Mutating a nanobody against a Eubacteriales cytidine deaminase

The nanobody covers a patch of cytidine deaminase from Eubacteriales that consists of one face of a helix near the N-terminus, the loop following it, and loops from farther along the chain. Charged side chains surround a few nonpolar ones. All structures and outcomes here are computed, with each effect judged by comparing predicted interfaces, and nothing is measured.

Target sequence: MNNIDYKELIKKAIEARALAYVPYSNFRVGAAILTEDNSIYNGCNIENASYGATNCAERTAIFKAVSEGKTKIKAIAVIGRKDEFTYPCGICRQVIAEFADKDTIVILAKNIDEYEVKTLEEILPGAFTQKDLNI

Starting nanobody: EVQLVESGGGVVQPGGSLRLSCVASRISPDDFALAWYRQTPGNQRDWLATIVSGAPPQYADSVKGRFTVSRDNAKNTVYLQMNSLRPEDTALYYCRDEYYDYWGQGTLVTVSS

Computed backbone of the complex, before any changes:
Amino acid sequence: MNNIDYKELIKKAIEARALAYVPYSNFRVGAAILTEDNSIYNGCNIENASYGATNCAERTAIFKAVSEGKTKIKAIAVIGRKDEFTYPCGICRQVIAEFADKDTIVILAKNIDEYEVKTLEEILPGAFTQKDLNI
Amino acid sequence: EVQLVESGGGVVQPGGSLRLSCVASRISPDDFALAWYRQTPGNQRDWLATIVSGAPPQYADSVKGRFTVSRDNAKNTVYLQMNSLRPEDTALYYCRDEYYDYWGQGTLVTVSS
């Protein structure tokens, strides 16, 4: 935890945003995750003409990591519009929660120098308890 | 503080070419995230092109095929090569640091007969 380079993760998210496939909205989002073994995976949003087939940046990054056998996330950075913090949508928050703990770091960035650090619990309150993990 | 300095603007006839430069201080030559924008009076800045280390350049549809962004591997400099210029390309051209959200002062391009 205390060796997480927030700015490096934000840089990777910015790099991914540059490649976003957004012909319908022109709203580019990038994300980067840090796995438990300190590997970095990034992703951008990938739109589809069919409404339900659009894939968000966070899921793109996470599914790349999971496809390589990395199933534990320590941190995720998200960057969208230059003047706003971009929060993960409800579907993306639920996908993050599958592979992360409630104290997992969520970084909401405007740029490399302007960001807020939150926990997963802070952006998905009340849904992620020990009762949900008793199985 | 990051400083961006654009240059290379001027007056050119329709169909002509110009090459704009953006010199970026305090940014690693191998770690760039820079974009070009332009602005006409009374309008917001329009995105034109982005160049990021490790990724192919991206272009707005309005300039694709006419403009090319590139960088000098040895220097903190990004170029915008503008070909087949049209009167509607007349604008103040800016570079922007995508990592730190800094803008240069702009360089004026005028395309007229």

Numbering is sequential along each chain and follows no antibody scheme. On the target helix, Lys11, Glu15 and Arg17 lie beside Ile14, Ala18 and Leu19, while loops contribute Arg28, Lys82, Ile112 and Asp113. Each trial is compared with the parent sequence, the best design up to that point.

Trial 1 makes V52F in CDR2, and the calculation is indifferent to it. Val52 rests against the target's Glu15 and Ala18, whereas phenylalanine keeps only Glu15. The binder's framework gains contacts with Asn26 and Ala18, but its Ala55 and Pro56 leave Leu19. Gains and losses appear to cancel, and the parent sequence stays.

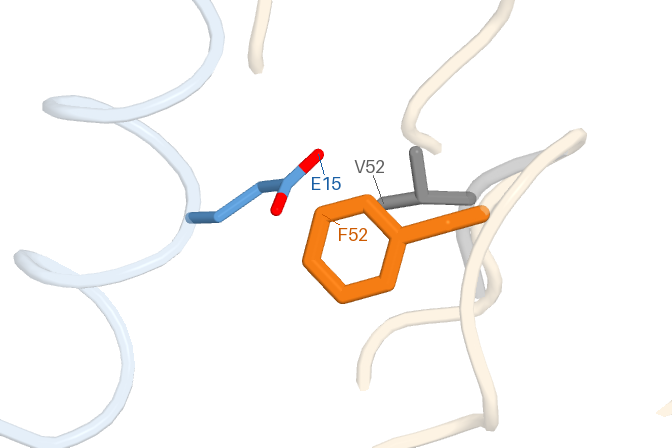
V52F near target Glu15, with the old binder laid onto the new pose, the old side chain in gray, the new one in orange and target residues in blue. The close-ups each come from a single predicted structure, whose polar contacts are dashed; the text goes by what most predictions agree on, which may be fewer bonds.

Trial 2, Y100W in CDR3, is disfavored by the calculation. Tyr100 lies against the target's Ile112 and Asp113, and with tryptophan the binder cannot be placed reliably. The larger ring may fit this loop poorly.

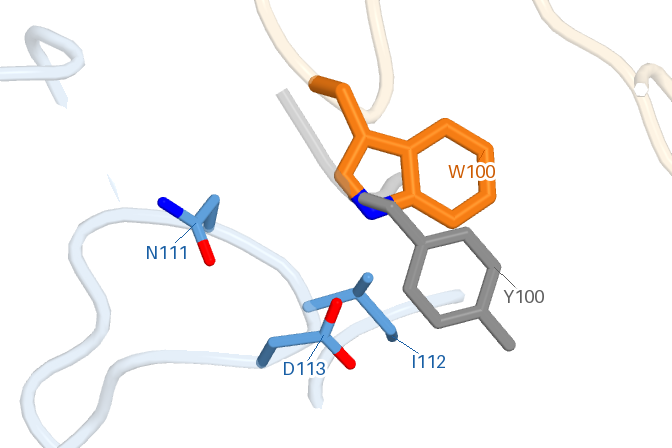
Y100W with target Asn111, Ile112 and Asp113.

Trial 3 combines S53D/Q58A in CDR2 and is disfavored. Ser53 only grazes the target's Glu15, and Gln58 brushes Ala18 and Leu19. The variant's position on the target is uncertain. An aspartate near Glu15 could be repelled, but the two mutations cannot be separated.

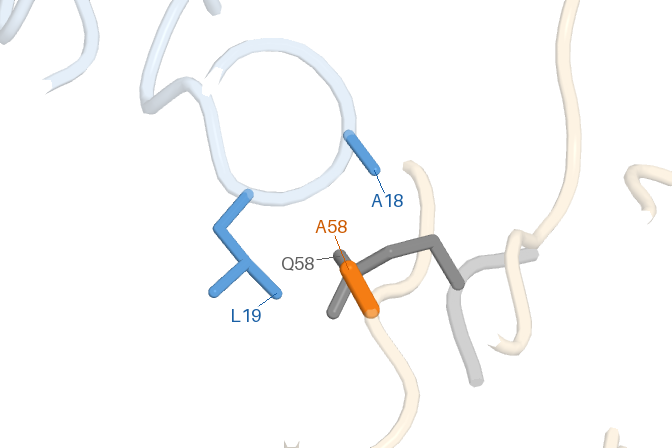
Q58A with target Ala18 and Leu19.

Trial 4 introduces V52K/Y99R, which the calculation disfavors. Tyr99 in CDR3 lies across the target's Lys11, Ile14 and Ile112, hydrogen bonds to Glu15, and forms a backbone-to-backbone hydrogen bond with Ile112. No dependable complex emerges once it and Val52 are replaced. Flexible, charged side chains are plausibly poor substitutes for their nonpolar surfaces.

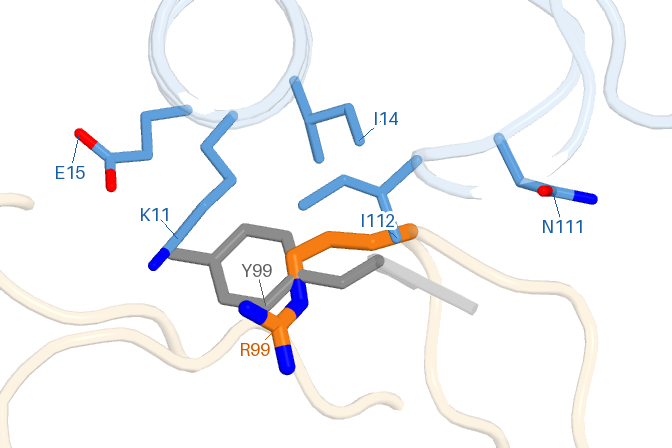
Y99R, laid onto the earlier design's pose, with target Lys11, Ile14, Glu15, Asn111 and Ile112.

In trial 5, E98Y/Y100E in CDR3 is disfavored, and the docking is unresolved. The pair removes the salt bridge from Glu98 to the target's Arg17 and puts an acid where Tyr100 meets Ile112 and the acidic Asp113. Either change could be responsible.

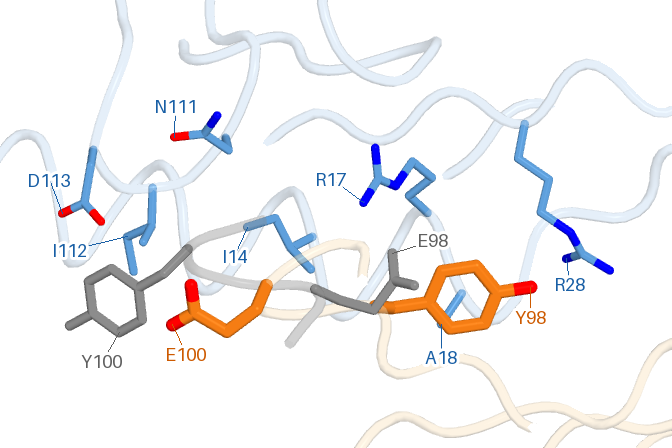
E98Y/Y100E with target Ile14, Arg17, Ala18, Arg28 and Asn111 to Asp113.

Trial 6 makes E98K alone, and the calculation disfavors it. The glutamate that pairs with the target's Arg17 becomes a like charge, and the model finds no trustworthy arrangement. This suggests that position 98 needs its acid.

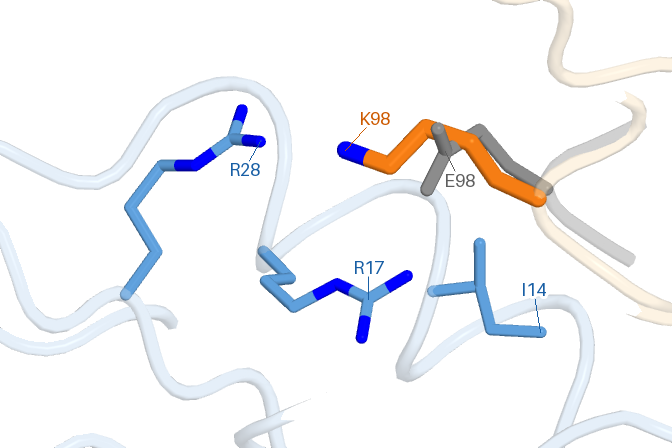
E98K, laid onto the earlier design's pose, with target Ile14, Arg17 and Arg28.

Trial 7, Y100K, is neither favored nor disfavored. Lysine trades the ring's contacts with the target's Ile112 and Asp113 for a salt bridge to Asp113, while CDR2 loses touch with Ala18 and partly with Leu19. An aromatic ring thus seems dispensable here if a complementary charge replaces it. The parent sequence is still the starting design.

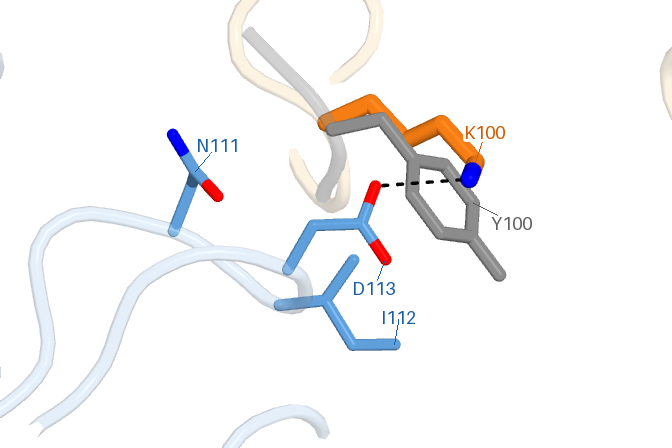
Y100K with target Asn111, Ile112 and Asp113.

Trial 8 makes R96Q at the base of CDR3 and is favored by the calculation. Arg96 presses against the target's Lys82, bringing two positive charges together, whereas the neutral glutamine hardly reaches it. Relief of that repulsion is the likely benefit. The binder's Tyr99 also settles against Glu15, although Pro56 leaves Leu19. R96Q enters the parent sequence.

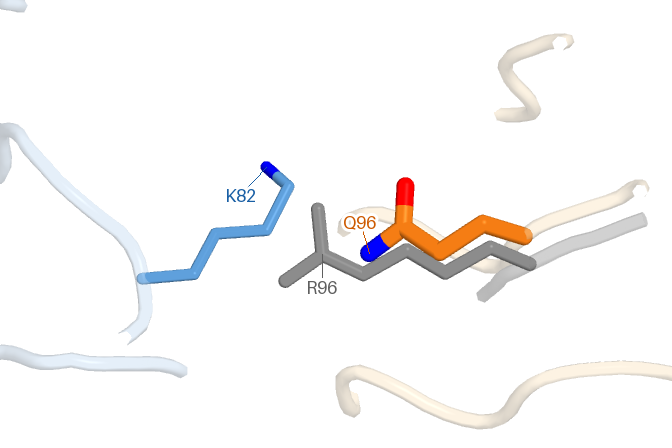
R96Q with target Lys82.

In trial 9, the calculation favors A33V/A55Y. Ala33 in CDR1 has no persistent contact, but valine reaches the target's Glu15. In CDR2, Tyr55 takes over alanine's contact with Leu19. Larger side chains may cover the helix more fully, outweighing a lost salt bridge between the binder's Glu98 and Lys82, though neither mutation can be credited alone. Both are carried forward.

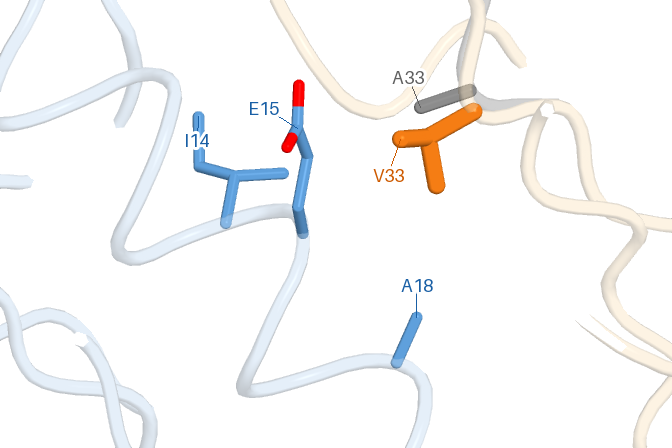
A33V with target Ile14, Glu15 and Ala18.

Trial 10 repeats V52F on the updated parent sequence, where it is favored. Val52 by now only skims the target's Ala18, while phenylalanine spans Glu15, Ala18 and Leu19. In the framework, Tyr37 gains a hydrogen bond to Arg28 and Trp47 a backbone hydrogen bond to Asn26, although Val33 leaves Glu15. The contrast with trial 1 suggests that the ring's value depends on how the other residues seat the binder. Phe52 is kept.

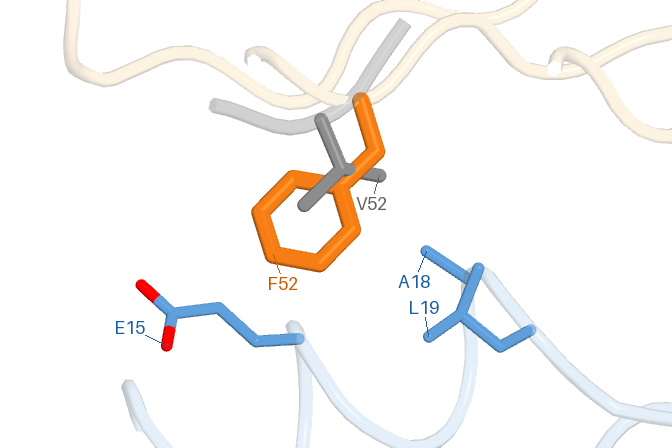
V52F with target Glu15, Ala18 and Leu19.

Trial 11, F52N/Q58A, is strongly disfavored. Asn52 offers a hydrogen bond to the backbone of the target's Glu15 in place of the ring's broad coverage. Ala58 loses glutamine's contact with Leu19 and merely brushes Ala18, and the binder's Trp47 detaches from Asn26. One polar bond apparently cannot repay the combined loss of contact surface.

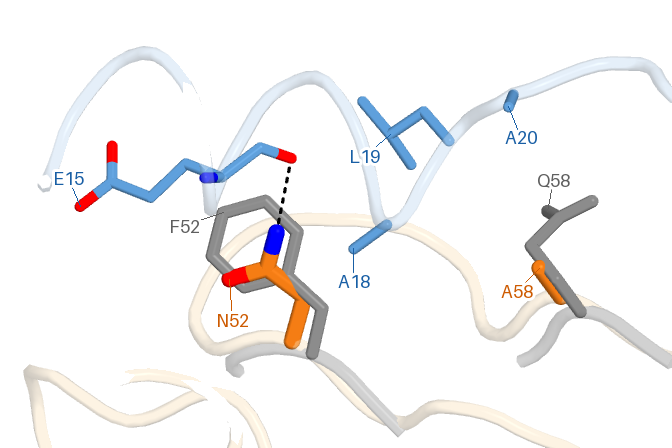
F52N/Q58A with target Glu15, Ala18, Leu19 and Ala20.

Trial 12 makes D101L in CDR3, which the calculation strongly disfavors. Asp101 sits against the target's Lys82 and Asn111 and forms a salt bridge with Lys82. With leucine, the binder has no well-defined placement. A bulky hydrophobic group may be ill suited to this polar spot.

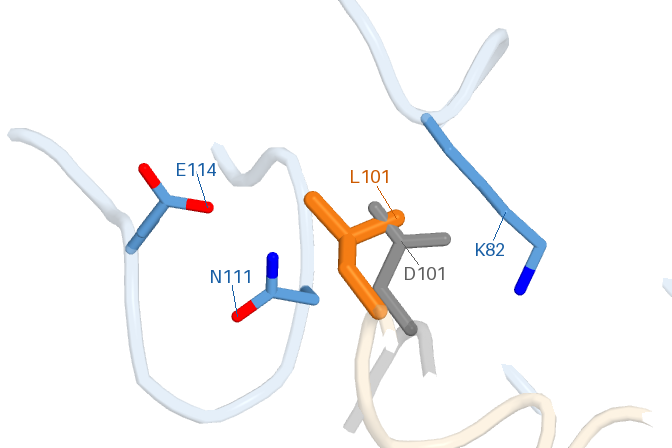
D101L with target Lys82, Asn111 and Glu114.

In trial 13, D31R/D101G is favored. Asp31 in CDR1 pairs with the target's Lys11 but sits near the like-charged Glu15. Arginine instead bridges to both Glu8 and Glu15 and lies along Lys11, despite the positive charges of Lys11 and Lys12. Gly101 gives up the salt bridge to Lys82, which now meets the binder's Tyr37 and hydrogen bonds to Gln96. Val33 regains Glu15, and Tyr100 leaves Asp113. The mutations share the credit, but the lost salt bridge is evidently affordable here, hinting that leucine's bulk matters in trial 12. Both join the parent sequence.

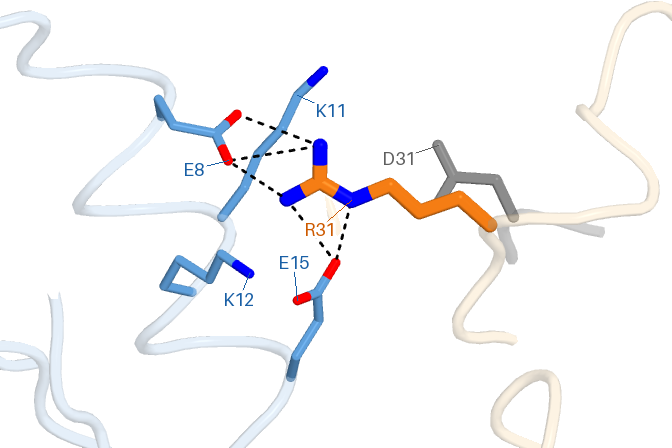
D31R with target Glu8, Lys11, Lys12 and Glu15.

Trial 14, Y55K, is strongly disfavored by the calculation. Lysine still touches the target's Leu19, as tyrosine does, but the binder's Thr50 loses Ala18, Phe52 loses Glu15, and Trp47 loses its backbone hydrogen bond to Asn26. A flexible, charged chain on this hydrophobic spot may unsettle the surrounding interface.

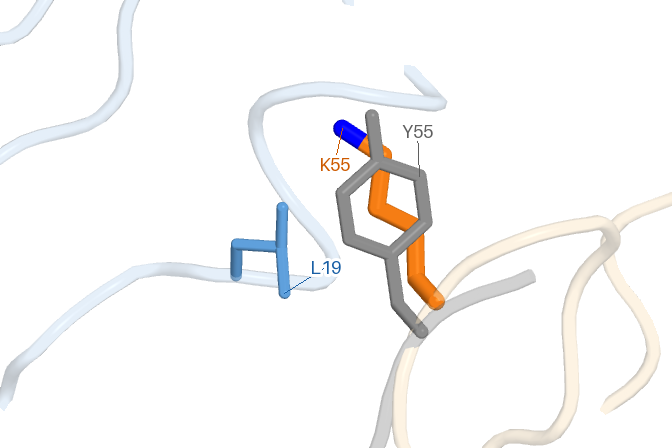
Y55K with target Leu19.

Trial 15 pairs F32Y/S53T, and the calculation shows no real preference. Neither position holds a lasting contact with the target before or after, which probably explains why these conservative changes matter little. The binder's Arg31 stops lying along Lys11, and the parent sequence is retained.

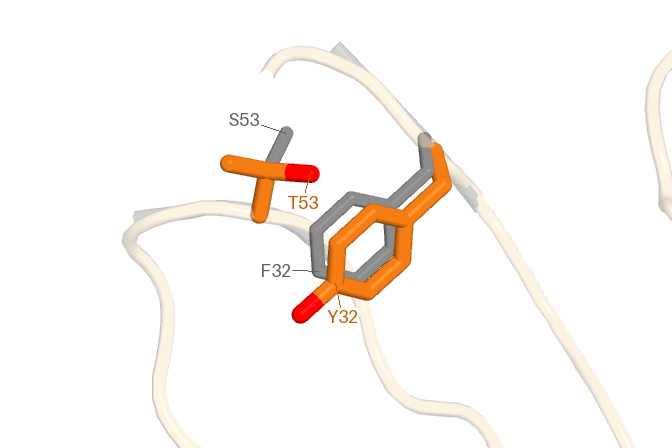
F32Y/S53T, with no target residue close enough to be drawn.

In trial 16, the calculation strongly disfavors F52S/E98R. Glu98 by now forms salt bridges with the target's Arg17, Arg28 and Lys82, and Phe52 covers Glu15, Ala18 and Leu19. The variant cannot be docked with any certainty. Reversing the charge amid basic residues and removing the ring are both plausible causes, in line with trials 6 and 11.

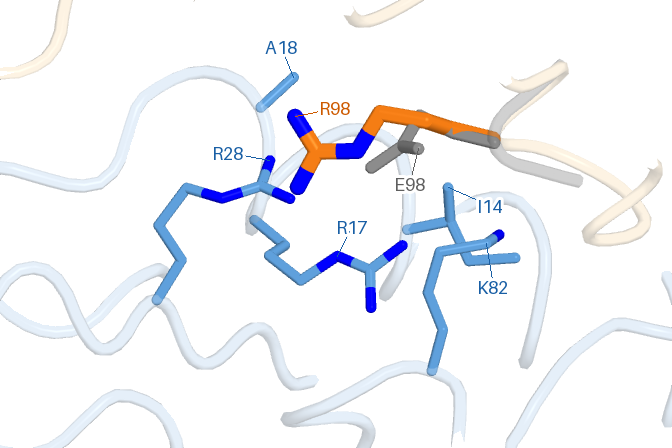
E98R, laid onto the earlier design's pose, with target Ile14, Arg17, Ala18, Arg28 and Lys82.

Trial 17, R31N/T50N, is disfavored. Asn31 loses arginine's salt bridges to the target's Glu8 and Glu15 and has only marginal contact with the helix. Asn50 keeps threonine's contact with Ala18 and adds a hydrogen bond to its backbone, but the binder's Val33 and Gln58 leave the helix and Gln96 loses its hydrogen bond to Lys82. The missing salt bridges are a likely cost, though the pair is not separated.

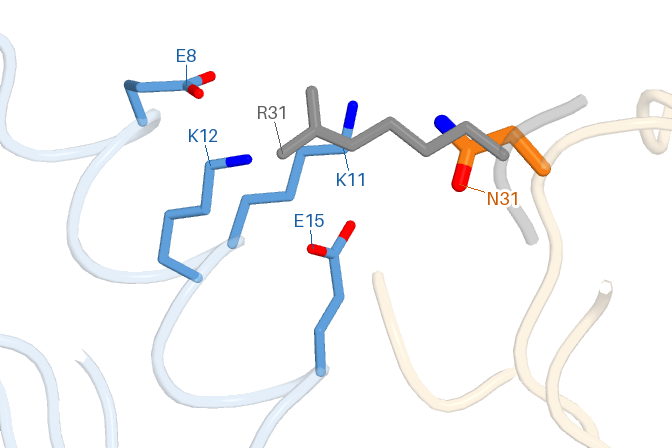
R31N with target Glu8, Lys11, Lys12 and Glu15.

The best design is the parent sequence from trial 13, carrying D31R/A33V/V52F/A55Y/R96Q/D101G. It is strongly favored over the starting nanobody, and its interface is predicted with confidence.

Final nanobody: EVQLVESGGGVVQPGGSLRLSCVASRISPDRFVLAWYRQTPGNQRDWLATIFSGYPPQYADSVKGRFTVSRDNAKNTVYLQMNSLRPEDTALYYCQDEYYGYWGQGTLVTVSS

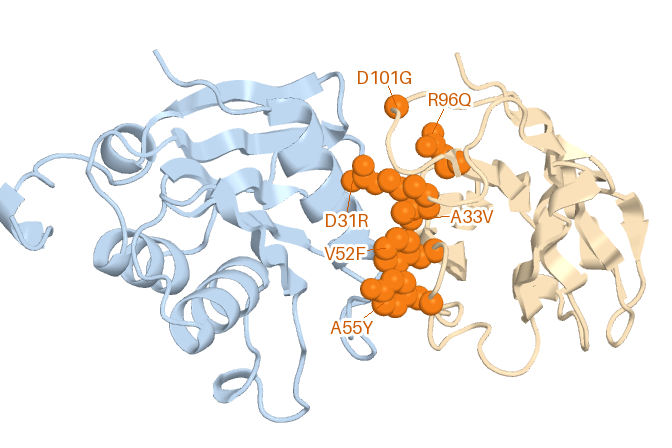
The whole final complex, with the target in pale blue, the binder in pale orange and the side chains that differ from the start as orange spheres.

Against this target, the predictions favor covering the helix at Glu15, Ala18 and Leu19 with aromatic side chains at binder positions 52 and 55, supported by Val33 and Gln58. Tyr99 spans the target's Lys11, Ile14 and Glu15 and ties the CDR3 backbone to Ile112. The framework extends the interface, with Tyr37, Gln44 and Trp47 hydrogen bonding to the target's Arg28, Arg81 and Asn26, respectively.

The predictions also favor matching charge locally: an acid at binder position 98 among the target's Arg17, Arg28 and Lys82, and a neutral glutamine at 96 beside Lys82. Arginine at 31, facing Glu8 and Glu15, is favored together with glycine at 101. Position 100 accepts tyrosine or lysine. The calculation argues against positive charge at 55, 96 or 98, tryptophan at 100, leucine at 101, and combinations that replace the ring at 52 with a small polar side chain.